Mutations in a helical minibinder against a Post-SET domain-containing protein

The starting design is a 65-residue minibinder whose two helices lie against a Post-SET domain-containing protein from an Actinomycetes bacterium. All structures and binding effects described here come from computation, and none has been measured.

Target sequence: MDAERERRIGLNESVLREVNERIEQAADSFGLGDQPLNLVCECGDPTCVAQITMTPSEYESLRAEPTHFAVAPGHEIADVEQVVERRKGYDVIRKHEGDPAGIARETDPRG

Starting design: QSLEEAKKEFKKSFEDLLKEIRKHIKEEGDPELEEAWEKKEDLLKKLLDEYDELFDEEIKKAEER

Predicted starting complex, target first:
């Protein structure tokens, strides 16, 4: 695996995680409860423009593990991550240990 | 703490994040990455507009109480 490609994938995923963080925080501030949120796919494909939907409860479960990201179905990049859960409308992936997981932990918005 | 302040803080925070991302993308110096990011940024701006409208509606509902 090209180390530069792994870095770009991880940074893209971390950036979109930051976007989703802002959306979920705002929804909480407005007291919207567990109403489903439109979020962005957190995959490492820079050309991806997919959206995903999840409740704040599902989102909080996702963020409990800094190496997990939510992607549109089939958007995982098998070289650097694996699907660990399939949900309606999105899959949860876990970054492989090593540099992929390291980037995810280093950029954790909650850590 | 007002809902209006929360909306303004969200919009500013979101826009600041987009600026930081663009700065990092430019530092990469990869034209293909920059082109891809322009399309993703368009999606994110549309999403920001949608949430801005949603929050305006929530503020209006709160004022009617």

The binder's first helix follows a helix of the target, with F10, F14, L17 and I21 covering the stretch from target V15 to A26. The second helix passes the target's D45–V49 loop and the strand residues N38, V40 and Q51. At one end, binder L3, A6, K7, F55, E58 and I59 surround target F30. At the other, binder E28 and D30 form salt bridges with target R7 and R8. Each mutant is made from the running best, initially the starting design, and is compared with it.

1. The first mutant carries A6E and K40L. Binder A6 rests on target F30, while K40 lies along target L16 and P46 and hydrogen-bonds to N12 and the D45 backbone. The variant behaves as a compromised binder in the prediction and is dropped. E6 still meets F30, but L40 only grazes target L16, C48 and V49. Leucine cannot replace lysine's hydrogen bonds, a plausible cost, although a buried or crowded glutamate could also contribute.

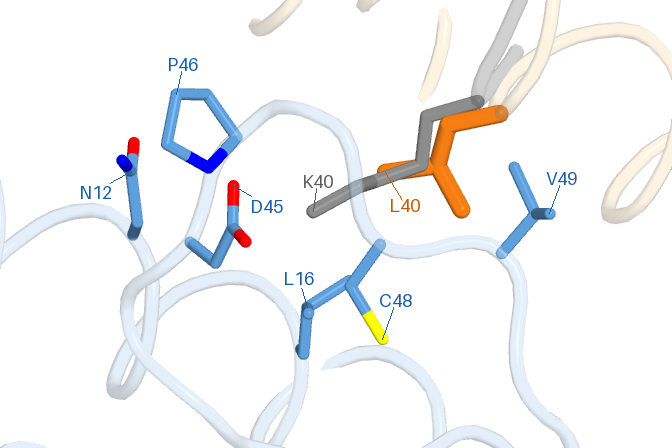
K40L near target N12, L16, D45 and P46, with the old side chain in gray, the new one in orange and target residues in blue. In every panel, a dashed line is a polar contact in that particular model; the description keeps to bonds found in a majority of the models.

2. F10A is combined with S13D. Binder F10 covers target R22, I23 and A26, and S13 hydrogen-bonds to R22. The pair greatly weakens predicted affinity and is discarded. A10 reaches only A26, and D13 bonds to R22 through backbone rather than forming a salt bridge. Removing the ring probably leaves a hydrophobic patch uncovered, but the two effects are not separated.

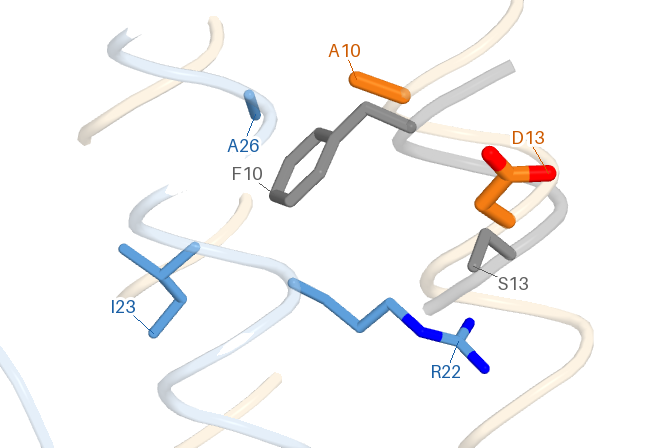
F10A and S13D beside target R22, I23 and A26.

3. F10Y changes the same ring and is paired with Y51A. Binder Y51 leans on target I23 and hydrogen-bonds to the N38 backbone. This variant is predicted to engage the target far less strongly than the running best and is not kept. Y10 retains R22 and A26, and A51 makes no lasting contact. Both lose I23, as do binder F14 and L47, suggesting that the hydrophobic cluster around that isoleucine comes apart.

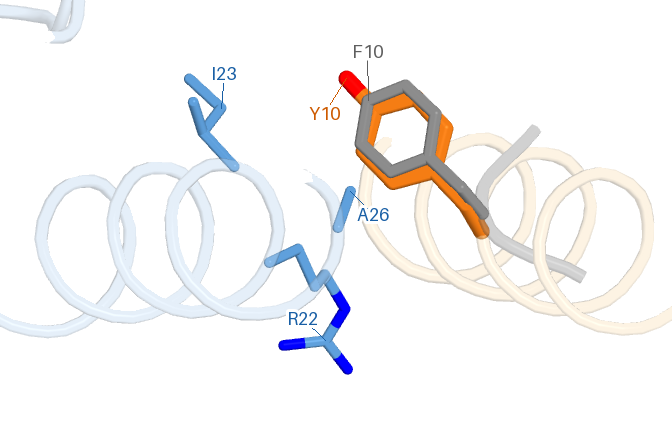
F10Y beside target R22, I23 and A26.

4. K40L returns, this time with L43E. Binder K40 bonds to target N12 and D45, and L43 sits against target V49 and Q51. The modelled variant is a poorer binder and is set aside. L40 again merely brushes the target, and E43 keeps V49 but loses Q51. Both K40L mutants fare worse, which is consistent with a need for lysine's reach and polar tip, though neither isolates the mutation.

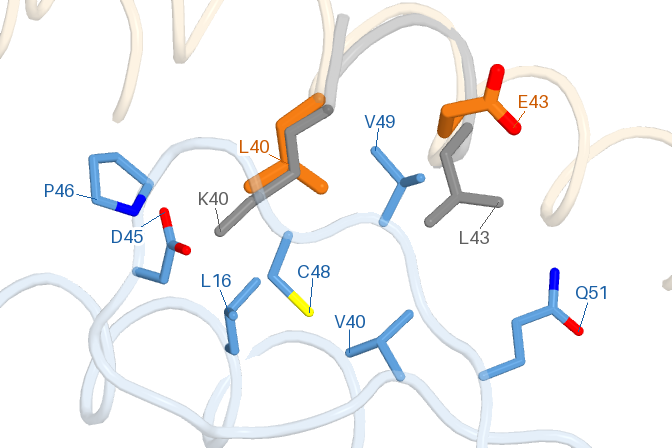
K40L and L43E among target L16, D45, P46, V49 and Q51.

5. E58F and I59Q alter the end of the second helix. Binder E58 touches target F30 and L32, and I59 touches F30. The mutations lower the expected affinity and are not carried forward. F58 meets the same residues as the glutamate, while Q59 falls away from the target. The added ring thus finds no new partner, and polar glutamine probably suits F30 less well than isoleucine.

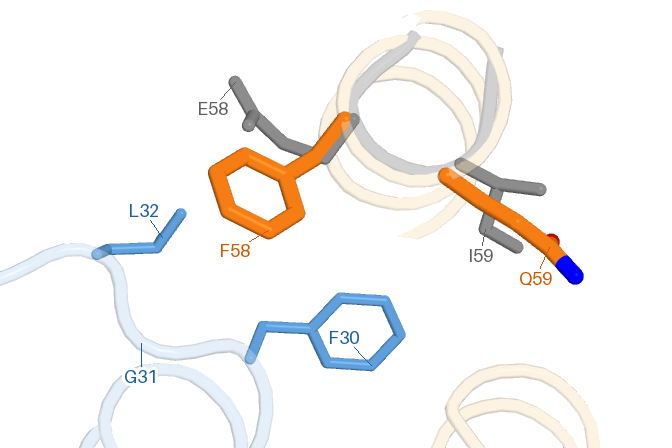
E58F and I59Q near target F30, G31 and L32.

6. L33Y and F55I lie toward opposite ends of the second helix. Binder L33 rests on target P46, and F55 spans target A26 and F30. The mutant is predicted to bind less strongly than the running best, which stands. Y33 keeps P46, whereas I55 holds F30 but no longer reaches A26. Binder E58 and I59 also lose F30, and F10 loses target I23. The shorter, branched side chain at 55 may unsettle this end of the interface.

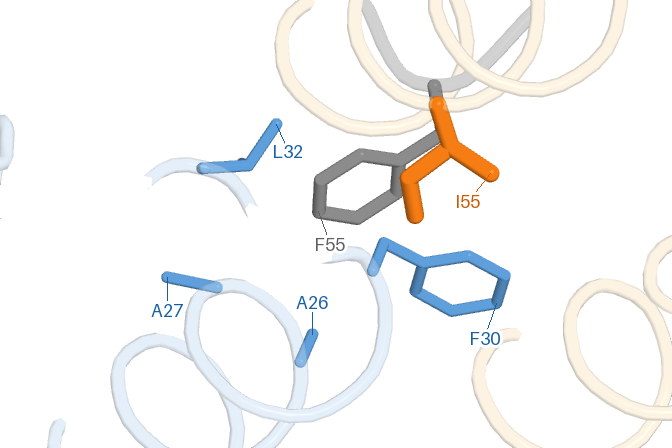
F55I near target A26, A27, F30 and L32.

7. L44P accompanies Y51R. Binder L44 contacts target V19 and V40, and Y51 bridges target I23 and the N38 backbone. In the computation this variant is a severely compromised binder, and it is dropped. No reliable bound arrangement emerges, so new contacts cannot be assigned. Proline lacks the amide hydrogen that a helix needs and may distort the second helix, while arginine brings charge to a hydrophobic site.

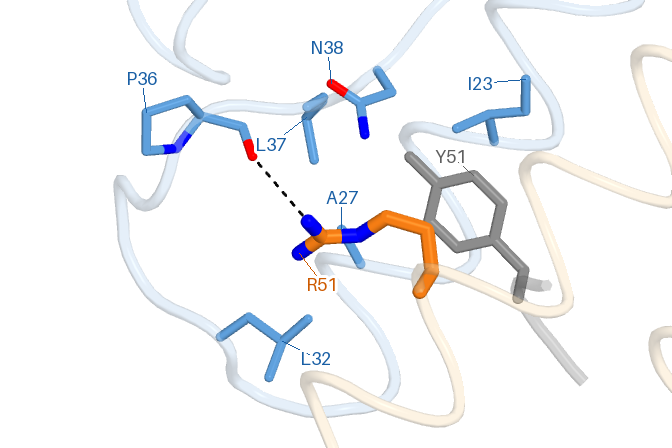
Y51R with target I23, L32, L37 and N38.

8. F10W is made with L54Y. Binder F10 lies over target R22, I23 and A26, whereas L54 scarcely reaches target L32. Predicted affinity falls, and the pair is discarded. W10 hydrogen-bonds to the R22 backbone and keeps A26, and Y54 settles on L32 and bonds to target Q35. However, W10 misses I23, as does binder L47, and binder E58 and I59 leave target F30. The new polar contacts apparently do not repay the lost hydrophobic packing.

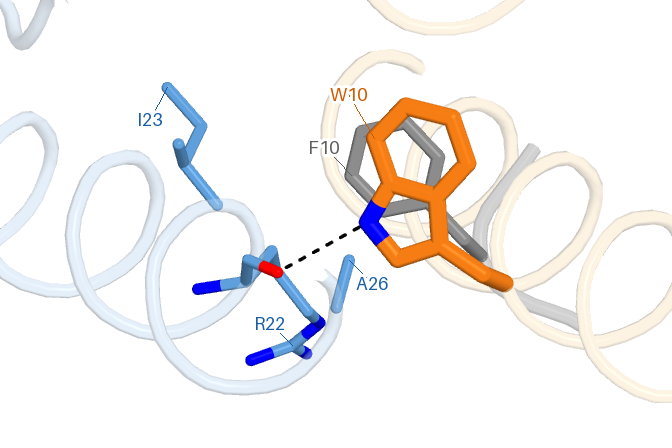
F10W beside target R22, I23 and A26.

9. L17V is paired with A36M. Binder L17 nestles among target E18, V19 and R22, and A36 touches target P46 and T47. The variant is expected to engage the target less strongly than the running best and is not retained. V17 keeps only E18, and M36 only T47. Binder S13 still touches R22 but loses its hydrogen bond, while K40 gains one to the target C48 backbone. Valine seems too short for its site, and methionine may be too large beside the loop.

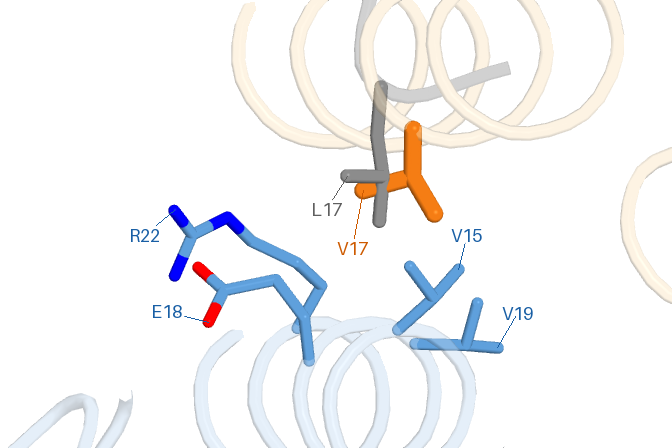
L17V among target V15, E18, V19 and R22.

10. L3I is combined with L33A. Binder L3 contacts target F30, and L33 contacts target P46. The prediction gives a much poorer binder, and both mutations are dropped. I3 still meets F30, but A33 loses hold of the target. The salt bridge from binder E28 to target R7 and the contact of I59 with F30 also disappear, although K40 gains a bond to the target C48 backbone. Position 33 may need bulk to seat its end of the binder, but L3I could share the cost.

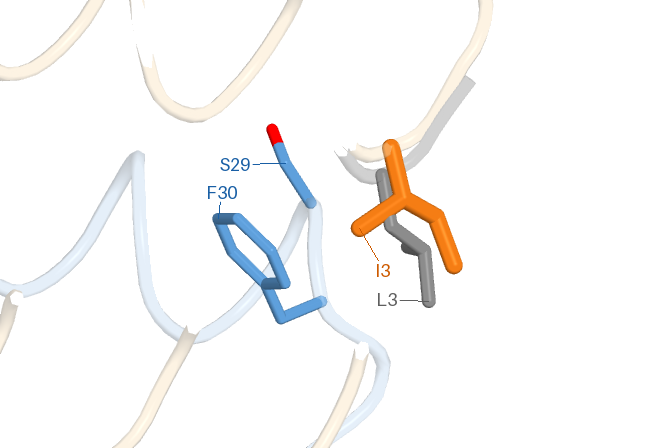
L3I beside target S29 and F30.

11. Y51R reappears with F55Y. Binder Y51 meets target I23 and N38, and F55 meets target A26 and F30. These mutations sharply reduce computed affinity and are not kept. R51 still lies against I23 but lacks the N38 backbone bond, and Y55 retains only F30. Binder F10 and F14 both lose I23. As in mutant 3, replacing Y51 coincides with disruption around I23, suggesting that this tyrosine helps organize the cluster.

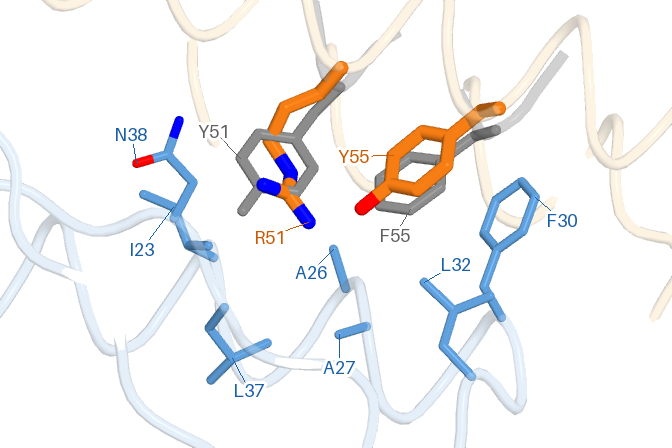
F55Y and Y51R near target I23, A26, F30 and N38.

12. K8A is paired with L33Y. Binder K8 has no persistent contact with the target, and L33 rests on target P46. This variant is predicted to engage the target more strongly and becomes the running best. A8 remains off the interface, while Y33 keeps P46, lies against target R8 and hydrogen-bonds to target N12. A long ring with a polar tip seems suited to this mixed surface, although alanine may also stabilize the first helix. The same tyrosine lacked these extra contacts in mutant 6, so its effect may depend on the accompanying mutation.

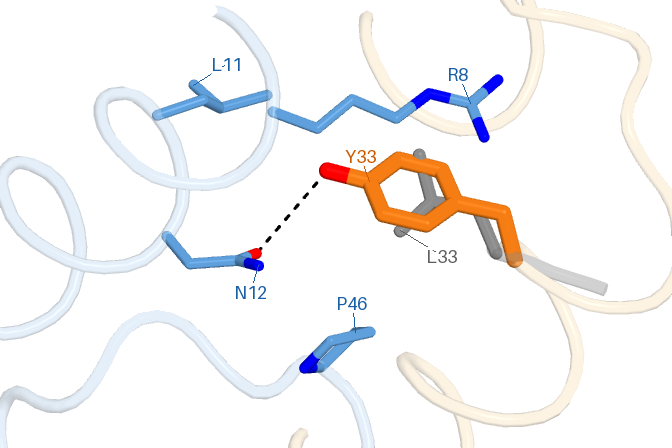
L33Y among target R8, L11, N12 and P46.

13. Y33I is made with L47I. Binder Y33 now engages target R8, N12 and P46, and L47 touches target I23. The modelled variant is a compromised binder and is set aside. I33 keeps only P46, and I47 shifts to target Q51. The salt bridges from binder E28 and D30 to target R7 and R8 vanish, as does the contact between binder W37 and target V15. These losses fit a role for Y33 in holding the nearby polar network together, although L47I may contribute.

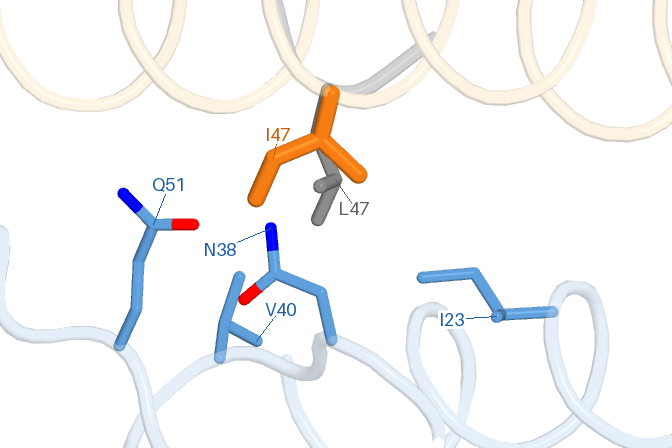
L47I near target I23, N38, V40 and Q51.

14. H24M and R65Q replace two binder residues that make no sustained contact with the target. The pair improves predicted affinity, and both mutations enter the running best. M24 lightly brushes target L11 and V15, Q65 stays clear of the target, and binder F10 loses target I23. Flexible, nonpolar methionine may suit that hydrophobic edge, but such faint contacts do not clearly explain the gain.

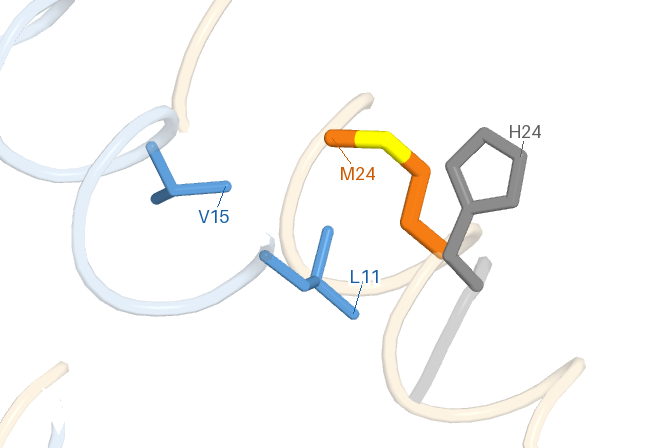
H24M near target L11 and V15.

15. K40Q accompanies I59V. In the running best, binder K40 lies along target L16, P46 and C48 and bonds to the D45 backbone, while I59 touches target F30. The variant is expected to bind less strongly and is dropped. Q40 keeps P46 and bonds to the C48 backbone instead, but loses L16, and V59 only skims F30. Binder W37 also loses its hydrogen bond and packing with target N12. Both replacements are shorter and probably fill their sites less well.

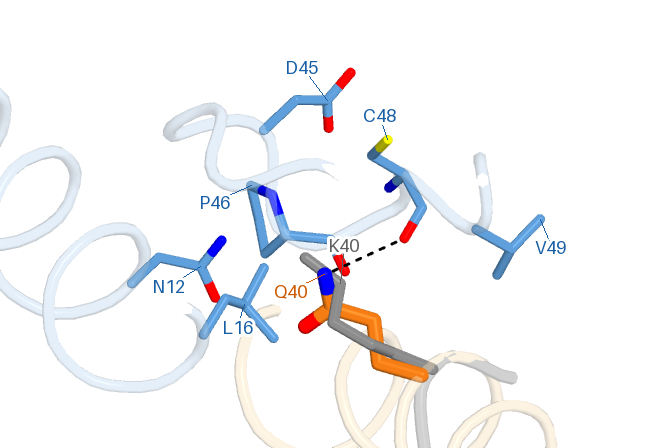
K40Q near target N12, L16, D45, P46 and C48.

16. A6K is combined with L47V. Binder A6 rests on target F30, and L47 by now only grazes target N38, V40 and Q51. The variant behaves as an improved binder in the prediction and becomes the running best. K6 lies against target S29 and F30 and hydrogen-bonds to the S29 backbone. V47 remains in faint contact with target I23, V40 and Q51, and binder M24 settles onto target L11. Lysine's amine may cap the end of the target helix, which neither alanine nor the earlier glutamate could do, although its effect is not isolated from that of L47V.

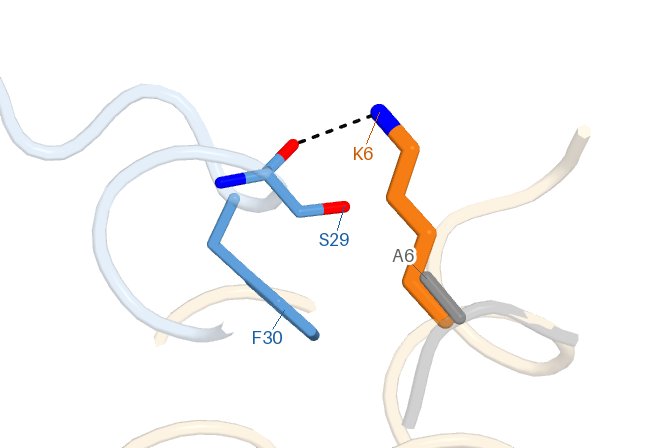
A6K beside target S29 and F30.

17. L44Y is paired with L54V. Binder L44 contacts target V19, and L54 lies at the fringe of target L32. Predicted affinity drops substantially, and the running best is unchanged. Y44 touches V19 and target L16, while V54 remains marginal. Binder K40, L43 and K46 gain contacts with target C48, V40 and Q51, respectively, but K40 loses L16 and I59 loses target F30. The bulky ring may crowd K40 and shift the second helix, so the added contacts need not mean a better fit.

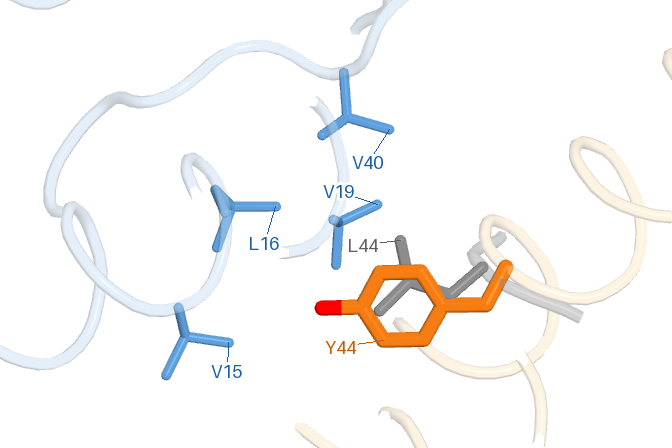
L44Y among target V15, L16, V19 and V40.

The overall best is mutant 16, which carries A6K, K8A, H24M, L33Y, L47V and R65Q. It is predicted to bind far better than the starting design, and its interface is modelled with confidence.

Final design: QSLEEKKAEFKKSFEDLLKEIRKMIKEEGDPEYEEAWEKKEDLLKKVLDEYDELFDEEIKKAEEQ

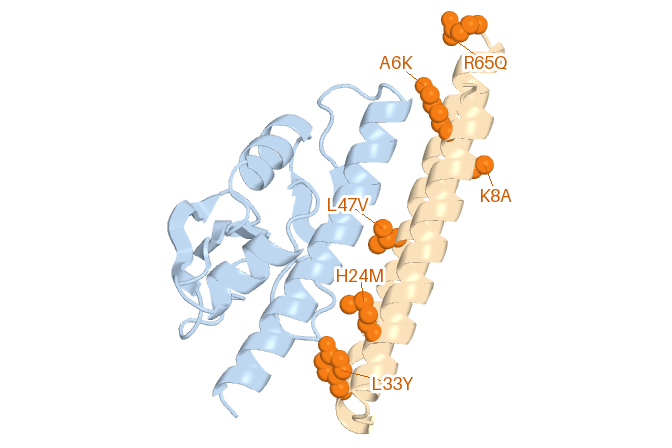
The final complex, with the target in pale blue, the binder in pale orange and the side chains that differ from the start as orange spheres.

For this target, the predictions favor a closely fitted hydrophobic core with polar contacts at its edges. Because every mutant pairs two mutations, the preferences at single positions remain inferences. The target helix from V15 to F30 is best served by phenylalanine at binder positions 10 and 55, leucine at 17 and 44, and isoleucine at 59, supported by F14 and I21. Tyrosine at 51 combines a ring against target I23 with a hydrogen bond to the N38 backbone.

At the edges, the predictions favor long side chains that can both pack and hydrogen-bond: binder K6 at target S29 and F30, Y33 and W37 at target N12 and P46, and K40 at the D45 loop. Acidic binder residues 28 and 30 complement target R7 and R8, and methionine at 24 covers target L11. The changes to avoid are shortening the side chains at 10, 17, 33, 40, 55 or 59, enlarging those at 10, 44 or 55, replacing Y51 with alanine or arginine, and placing proline within the second helix.